# Substitutions in a minibinder against a DUF4180 domain-containing protein

The target was a DUF4180 domain-containing protein from an uncultured Porphyromonas species, and the sequence used may be just one domain of it.

Target sequence: MKVQTHQVGGRLLAEILSDQVILGTVEDALDLIGNMSYQGFDGVMVYEHNVPPEFFVLRNRLAGEILQKFAQYALSLTLIGDFGPYASPSLRDFIRESNARGQIRFVSTLEEALR

The site was mostly helical, spanning target residues around L58 to Q72 and S90 to R101, plus nearby loops and a strand. A 65-residue minibinder lay against it, mainly through its first helix.

Starting binder: MSEKEIMEKIIRKIMDKVSYIAIKLLTEIYYEADDDKPNKEKIKSLRKSYNKAMDILKKLKSLLQ

Predicted starting complex, target first:
Amino acid sequence: MKVQTHQVGGRLLAEILSDQVILGTVEDALDLIGNMSYQGFDGVMVYEHNVPPEFFVLRNRLAGEILQKFAQYALSLTLIGDFGPYASPSLRDFIRESNARGQIRFVSTLEEALR
Amino acid sequence: MSEKEIMEKIIRKIMDKVSYIAIKLLTEIYYEADDDKPNKEKIKSLRKSYNKAMDILKKLKSLLQ
Repeated sequence: MKVQTHQVGGRLLAEILSDQVILGTVEDALDLIGNMSYQGFDGVMVYEHNVPPEFFVLRNRLAGEILQKFAQYALSLTLIGDFGPYASPSLRDFIRESNARGQIRFVSTLEEALR
Repeated sequence: MSEKEIMEKIIRKIMDKVSYIAIKLLTEIYYEADDDKPNKEKIKSLRKSYNKAMDILKKLKSLLQ
């Protein structure tokens, strides 16, 4: 798994560079969190294709469980992509409210993720 | 470490735990809202708890300024 390091202010952010699903399960999330935290990262940025399509179906609870693990271990998570195709009203409202809090973000570009 | 630095470290740890609770509540709100037959009383209760968590975060953040 290839990782690009970014330093933004006093924070160290890991950009995951993979064409594969990286956050497919809660166990995958715990593995990534452990690895990135051990390396000293404060946050992780993944792309839309790094999560399975089921992530965006709120009813199956996958997204909630994964996002809660990042919050539990105080590691920020940013998803980069186009979330319009998945947009149920509930998902759109969740994304808006999550972005307003800032720890878990859904953004369209790497430039936005690095802000 | 000074008393101020110790207090700020404690405050930040509490903020992390409250933030975790807030995320859990937020996800539960939108899981229920996405249901075919949302339980409105459950959503109302979750939203009250979420608002309390967010209010606590605001107060804790103000102590760091």

All structures and outcomes here are a model's predictions, unverified by experiment. Each trial made one substitution in the working design, meaning the best binder up to that point.

## Trial 1: Y30N

Binder Y30, in helix 1, packed on target S90, D93 and F94 and hydrogen-bonded to E97. The binder bearing Y30N was predicted to stick far worse than the working design and was dropped. The model could not place it reliably, so no contacts were available to explain why.

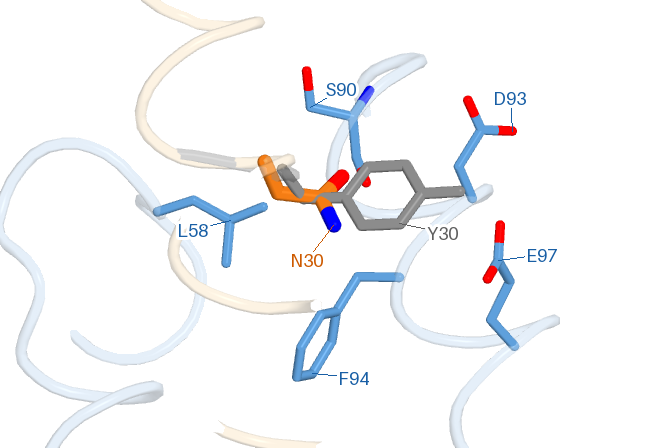
Y30N near target S90, D93, F94 and E97, with the old side chain gray, the new one orange and target residues blue. Dashes in these pictures mark polar contacts in a single prediction; the text goes by what most predictions agree on, which may be fewer bonds.

## Trial 2: K24Y

Binder K24, in helix 1, rested against target Q68. K24Y likely left complex formation about unchanged and was not kept. Tyrosine leaned on the same glutamine, suggesting that this contact needed no positive charge.

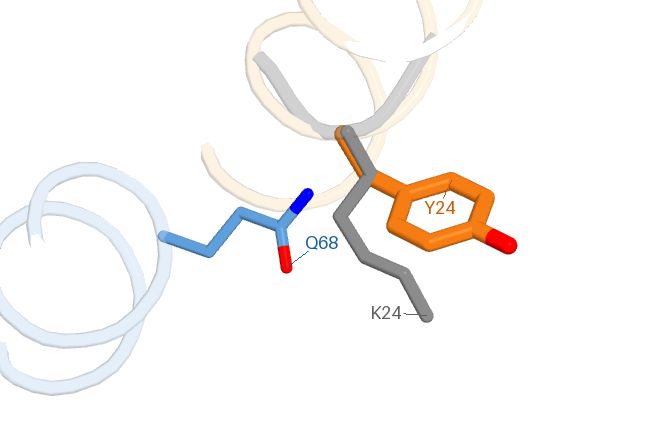
K24Y beside target Q68.

## Trial 3: M54E

Binder M54, in helix 2, packed on target R101. The M54E variant was a stronger predicted binder and became the working design. Glutamate formed a salt bridge with R101, probably a better use of the arginine's charge than nonpolar contact. Binder Y31 and D34 also gained hydrogen bonds to the backbone of target E65 and R59, respectively.

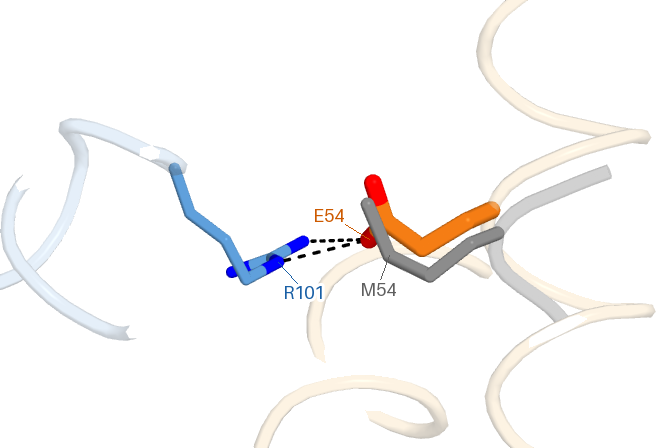
M54E beside target R101.

## Trial 4: L26Y

Binder L26, in helix 1, sat against target F94 and E97. The modelled interaction lost strength with L26Y, so leucine stayed. Tyrosine touched target F94, S98 and R101 and hydrogen-bonded to S98, but left E97, while binder Y30 lost target S90. The larger ring may have shifted the helix unfavorably despite its new contacts.

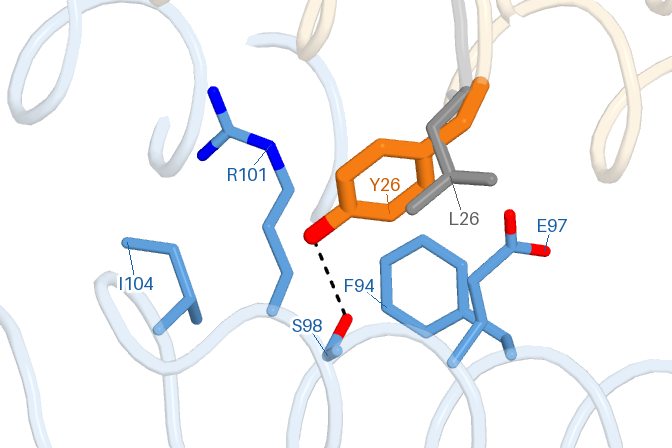
L26Y with target F94, E97, S98 and R101.

## Trial 5: R47Y

Binder R47, in helix 2, formed a salt bridge with target E97. The R47Y form was computed to perform far worse than the working design and was discarded. Tyrosine found no lasting contact, and binder Y30 lost its hydrogen bond to E97, as did Y31 and D34 their bonds to the target's E65 and R59 backbone. Binder Y50 picked up a hydrogen bond to E97, apparently a poor replacement for the charge pair.

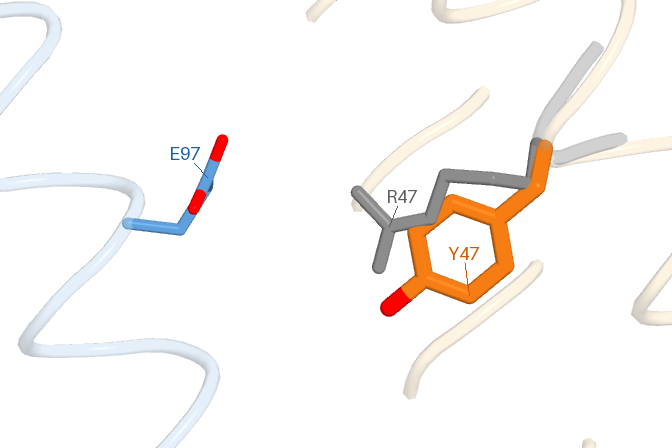
R47Y near target E97.

## Trial 6: I23F

In the working design, binder I23 in helix 1 packed only on target A71. The binder bearing I23F was predicted to stick better, and it was carried forward with M54E. The ring reached target L67, Q68, A71, F94 and I104, probably filling a largely hydrophobic pocket that isoleucine had left partly empty.

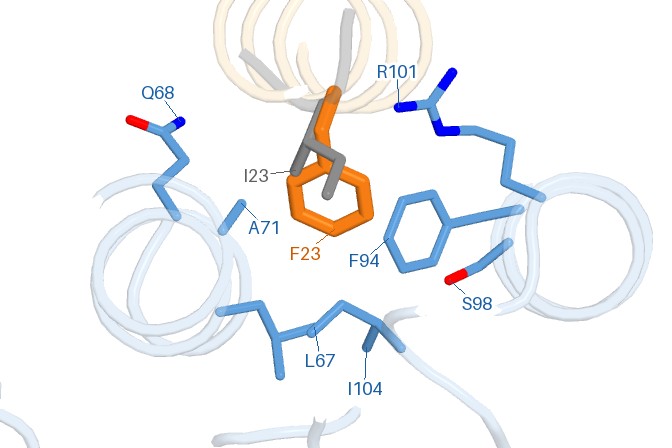
I23F among target L67, Q68, A71, F94 and I104.

## Trial 7: Y31F

Binder Y31, in helix 1, packed on target R61 and G64 and hydrogen-bonded to the backbone of R61 and E65. Y31F likely had little effect on complex formation and was not adopted. Phenylalanine kept the packing without the hydrogen bonds, so the hydroxyl seemed to offer little net benefit.

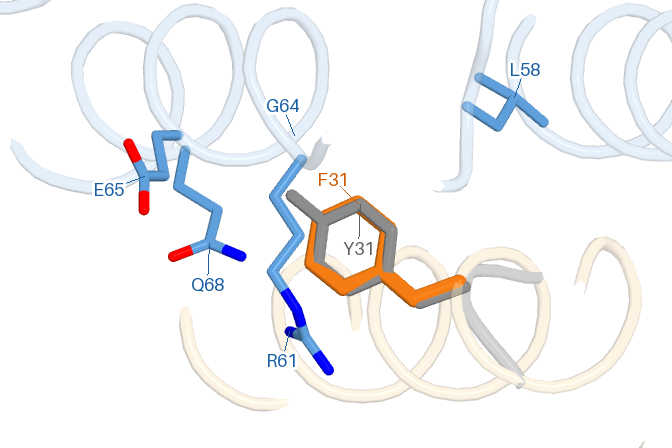
Y31F near target R61, G64 and E65.

## Trial 8: E54Y

Binder E54 held the salt bridge to target R101. The E54Y variant was a weaker predicted binder than the working design and was set aside. Tyrosine made no persistent target contact, so the lost charge pair was the probable cause.

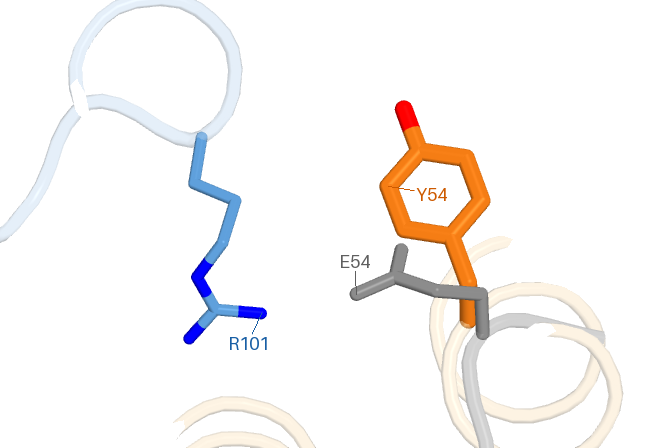
E54Y near target R101.

## Trial 9: E54R

This substitution reversed the charge of binder E54, the partner of target R101. The E54R interaction lost strength in the model, and glutamate stayed. Arginine also failed to engage the target, consistent with R101 favoring an acidic neighbor.

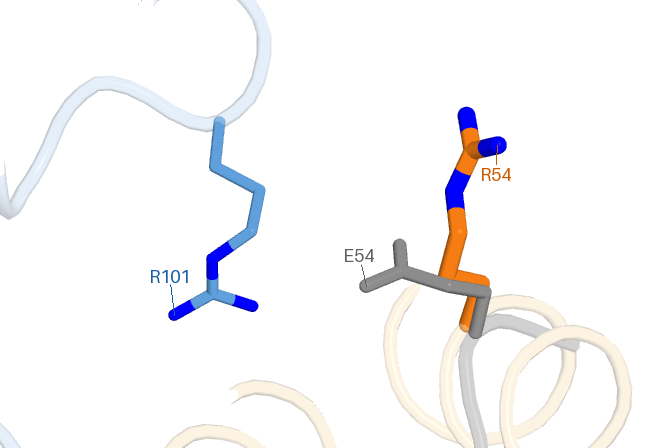
E54R near target R101.

## Trial 10: Y30S

Binder Y30 now packed on target S90, D93, F94 and E97 and still hydrogen-bonded to E97. The Y30S form was predicted to perform on a par with the working design, which kept its tyrosine. Serine touched only F94, so the ring appeared dispensable here. The contacts did not explain the contrast with Y30N, although that trial preceded M54E and I23F.

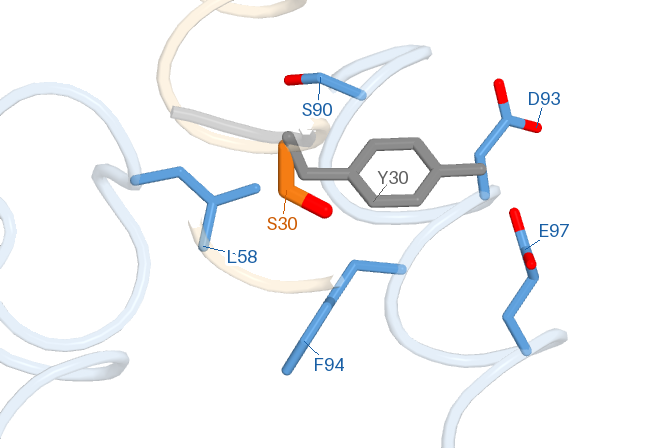
Y30S with target S90, D93, F94 and E97.

## Trial 11: Y20A

Binder Y20, in helix 1, lay across target Q68, A71 and Q72. The binder bearing Y20A was expected to stick about as well as the working design and was not retained. Alanine still touched A71 and Q72, and the binder backbone at positions 20 and 24 hydrogen-bonded to Q68, while binder T27 lost its bond to it. This rearrangement may have offset the missing ring.

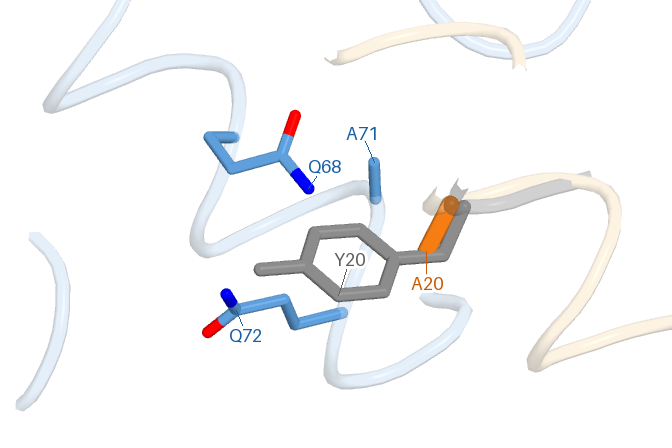
Y20A against target Q68, A71 and Q72.

## Trial 12: A22V

Binder A22, in helix 1, only grazed target R101. A22V likely left complex formation much as it was, and alanine stayed. Valine packed on R101, but the backbone of binder S19 lost its hydrogen bond to that arginine, perhaps an even trade.

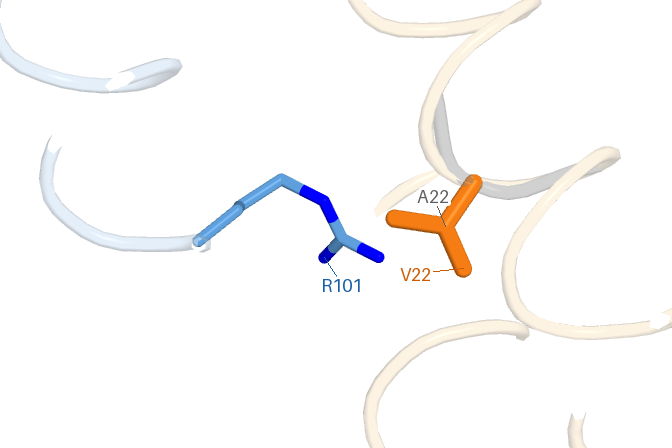
A22V beside target R101.

## Trial 13: F23R

Binder F23 occupied the pocket lined by target L67, Q68, A71, F94 and I104. The F23R variant was a far weaker predicted binder and was rejected. Arginine kept A71 and I104 and hydrogen-bonded to target S98, but lost the other packing and came close to target R101. Poorer hydrophobic filling and repulsion between positive charges probably both contributed.

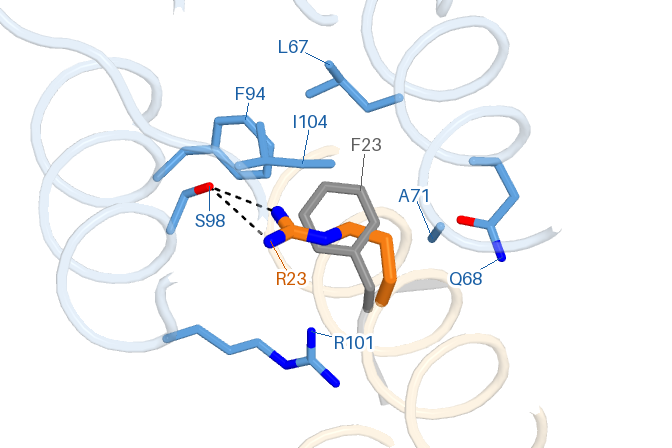
F23R among target L67, A71, F94, S98, R101 and I104.

## Trial 14: S19D

Binder S19, in helix 1, hydrogen-bonded to target R101 through both backbone and side chain. The modelled S19D interaction roughly kept the strength of the working design, so serine remained. Aspartate retained the backbone bond and formed a salt bridge with R101. A second acid may have added little because binder E54 already paired with that arginine.

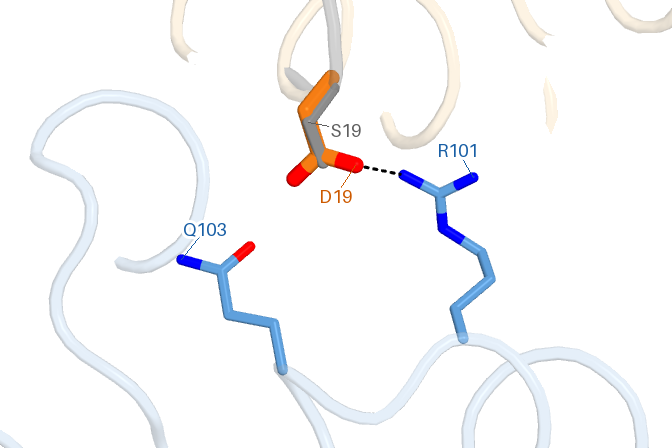
S19D near target R101 and Q103.

## Trial 15: Y31I

Binder Y31 still packed on target R61 and G64 and bonded to the backbone of R61 and E65. The Y31I form was computed to perform better and became the working design. Isoleucine gave up the hydrogen bonds and G64, packing on target R59 and R61 instead. Since removing the hydroxyl alone had been neutral, the gain plausibly came from a compact, branched side chain fitting against the arginines' nonpolar stems.

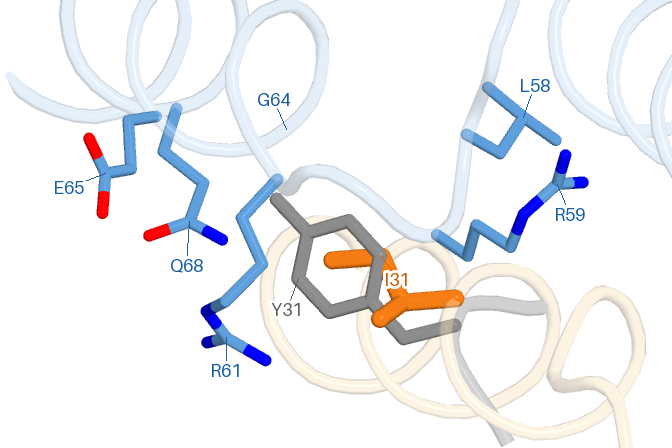
Y31I near target R59, R61, G64 and E65.

## Trial 16: E28D

Binder E28, in helix 1, formed a salt bridge with target R61. The binder bearing E28D was predicted to stick about as well as the working design and was not taken up. Aspartate kept the bridge, perhaps because the flexible arginine could reach either acid.

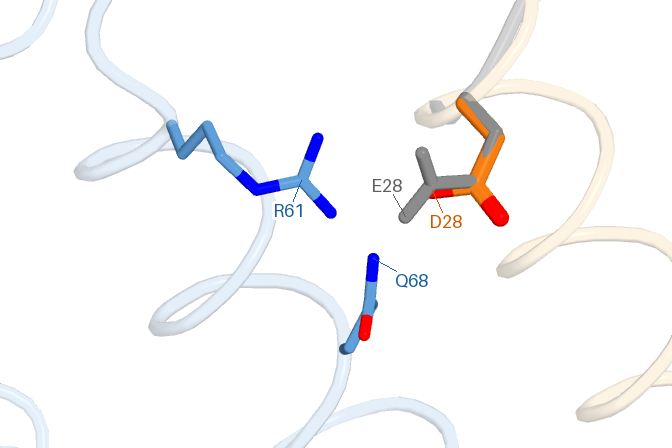
E28D near target R61 and Q68.

## Trial 17: L26F

Binder L26 still rested on target F94 and E97. L26F likely disfavored complex formation, and leucine was kept. Phenylalanine added contacts with target S98 and R101, but binder F23 lost target F94 and binder S19 lost its hydrogen bonds to R101. As with tyrosine, an aromatic ring here seemed to disturb its neighbors.

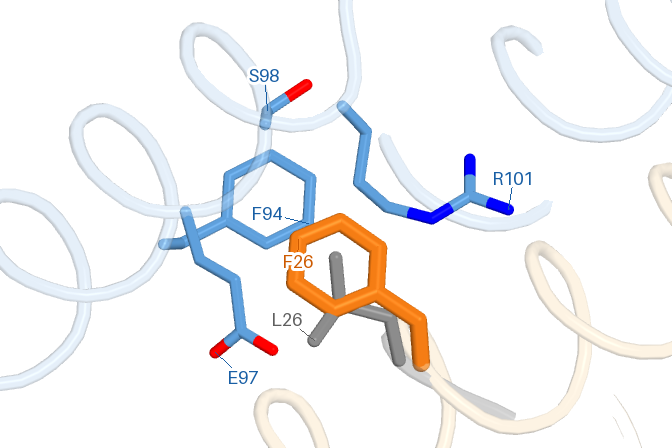
L26F with target F94, E97, S98 and R101.

## The final design

The best design was I23F+Y31I+M54E. It was predicted to bind far better than the starting binder, with a confidently modelled interface.

Final binder: MSEKEIMEKIIRKIMDKVSYIAFKLLTEIYIEADDDKPNKEKIKSLRKSYNKAEDILKKLKSLLQ

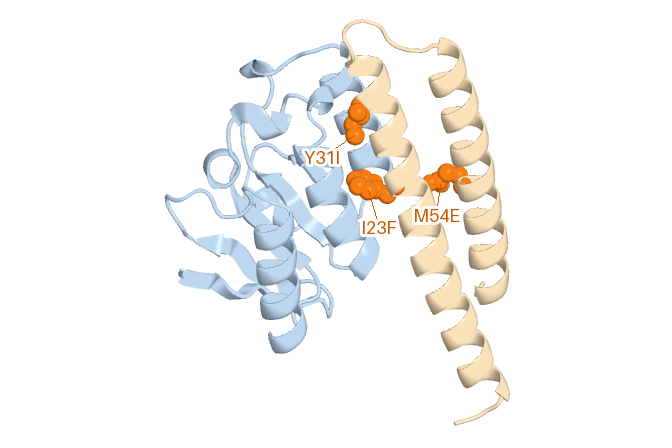
The final complex, with the target pale blue, the binder pale orange and the side chains that differ from the start as orange spheres.

## What this target wanted from a binder

Along binder helix 1, the predictions favored phenylalanine at 23 in the pocket around target L67, A71, F94 and I104, leucine at 26 against F94, and isoleucine at 31 against R59 and R61. On helix 2, they favored complementary charges: arginine at 47 for target E97 and glutamate at 54 for target R101.

Binder positions 19, 20, 22, 24 and 28 tolerated the substitutions tried, though only acids were examined at 28. Binder T27 and D34 contacted the target but were never varied. Position 30 was ambiguous, accepting serine in one background and faring badly with asparagine in another.

The predictions argued against arginine at 23, aromatic rings at 26, and giving up either helix 2 salt bridge. Extra contacts alone did not ensure better predicted binding, particularly when neighboring residues lost theirs.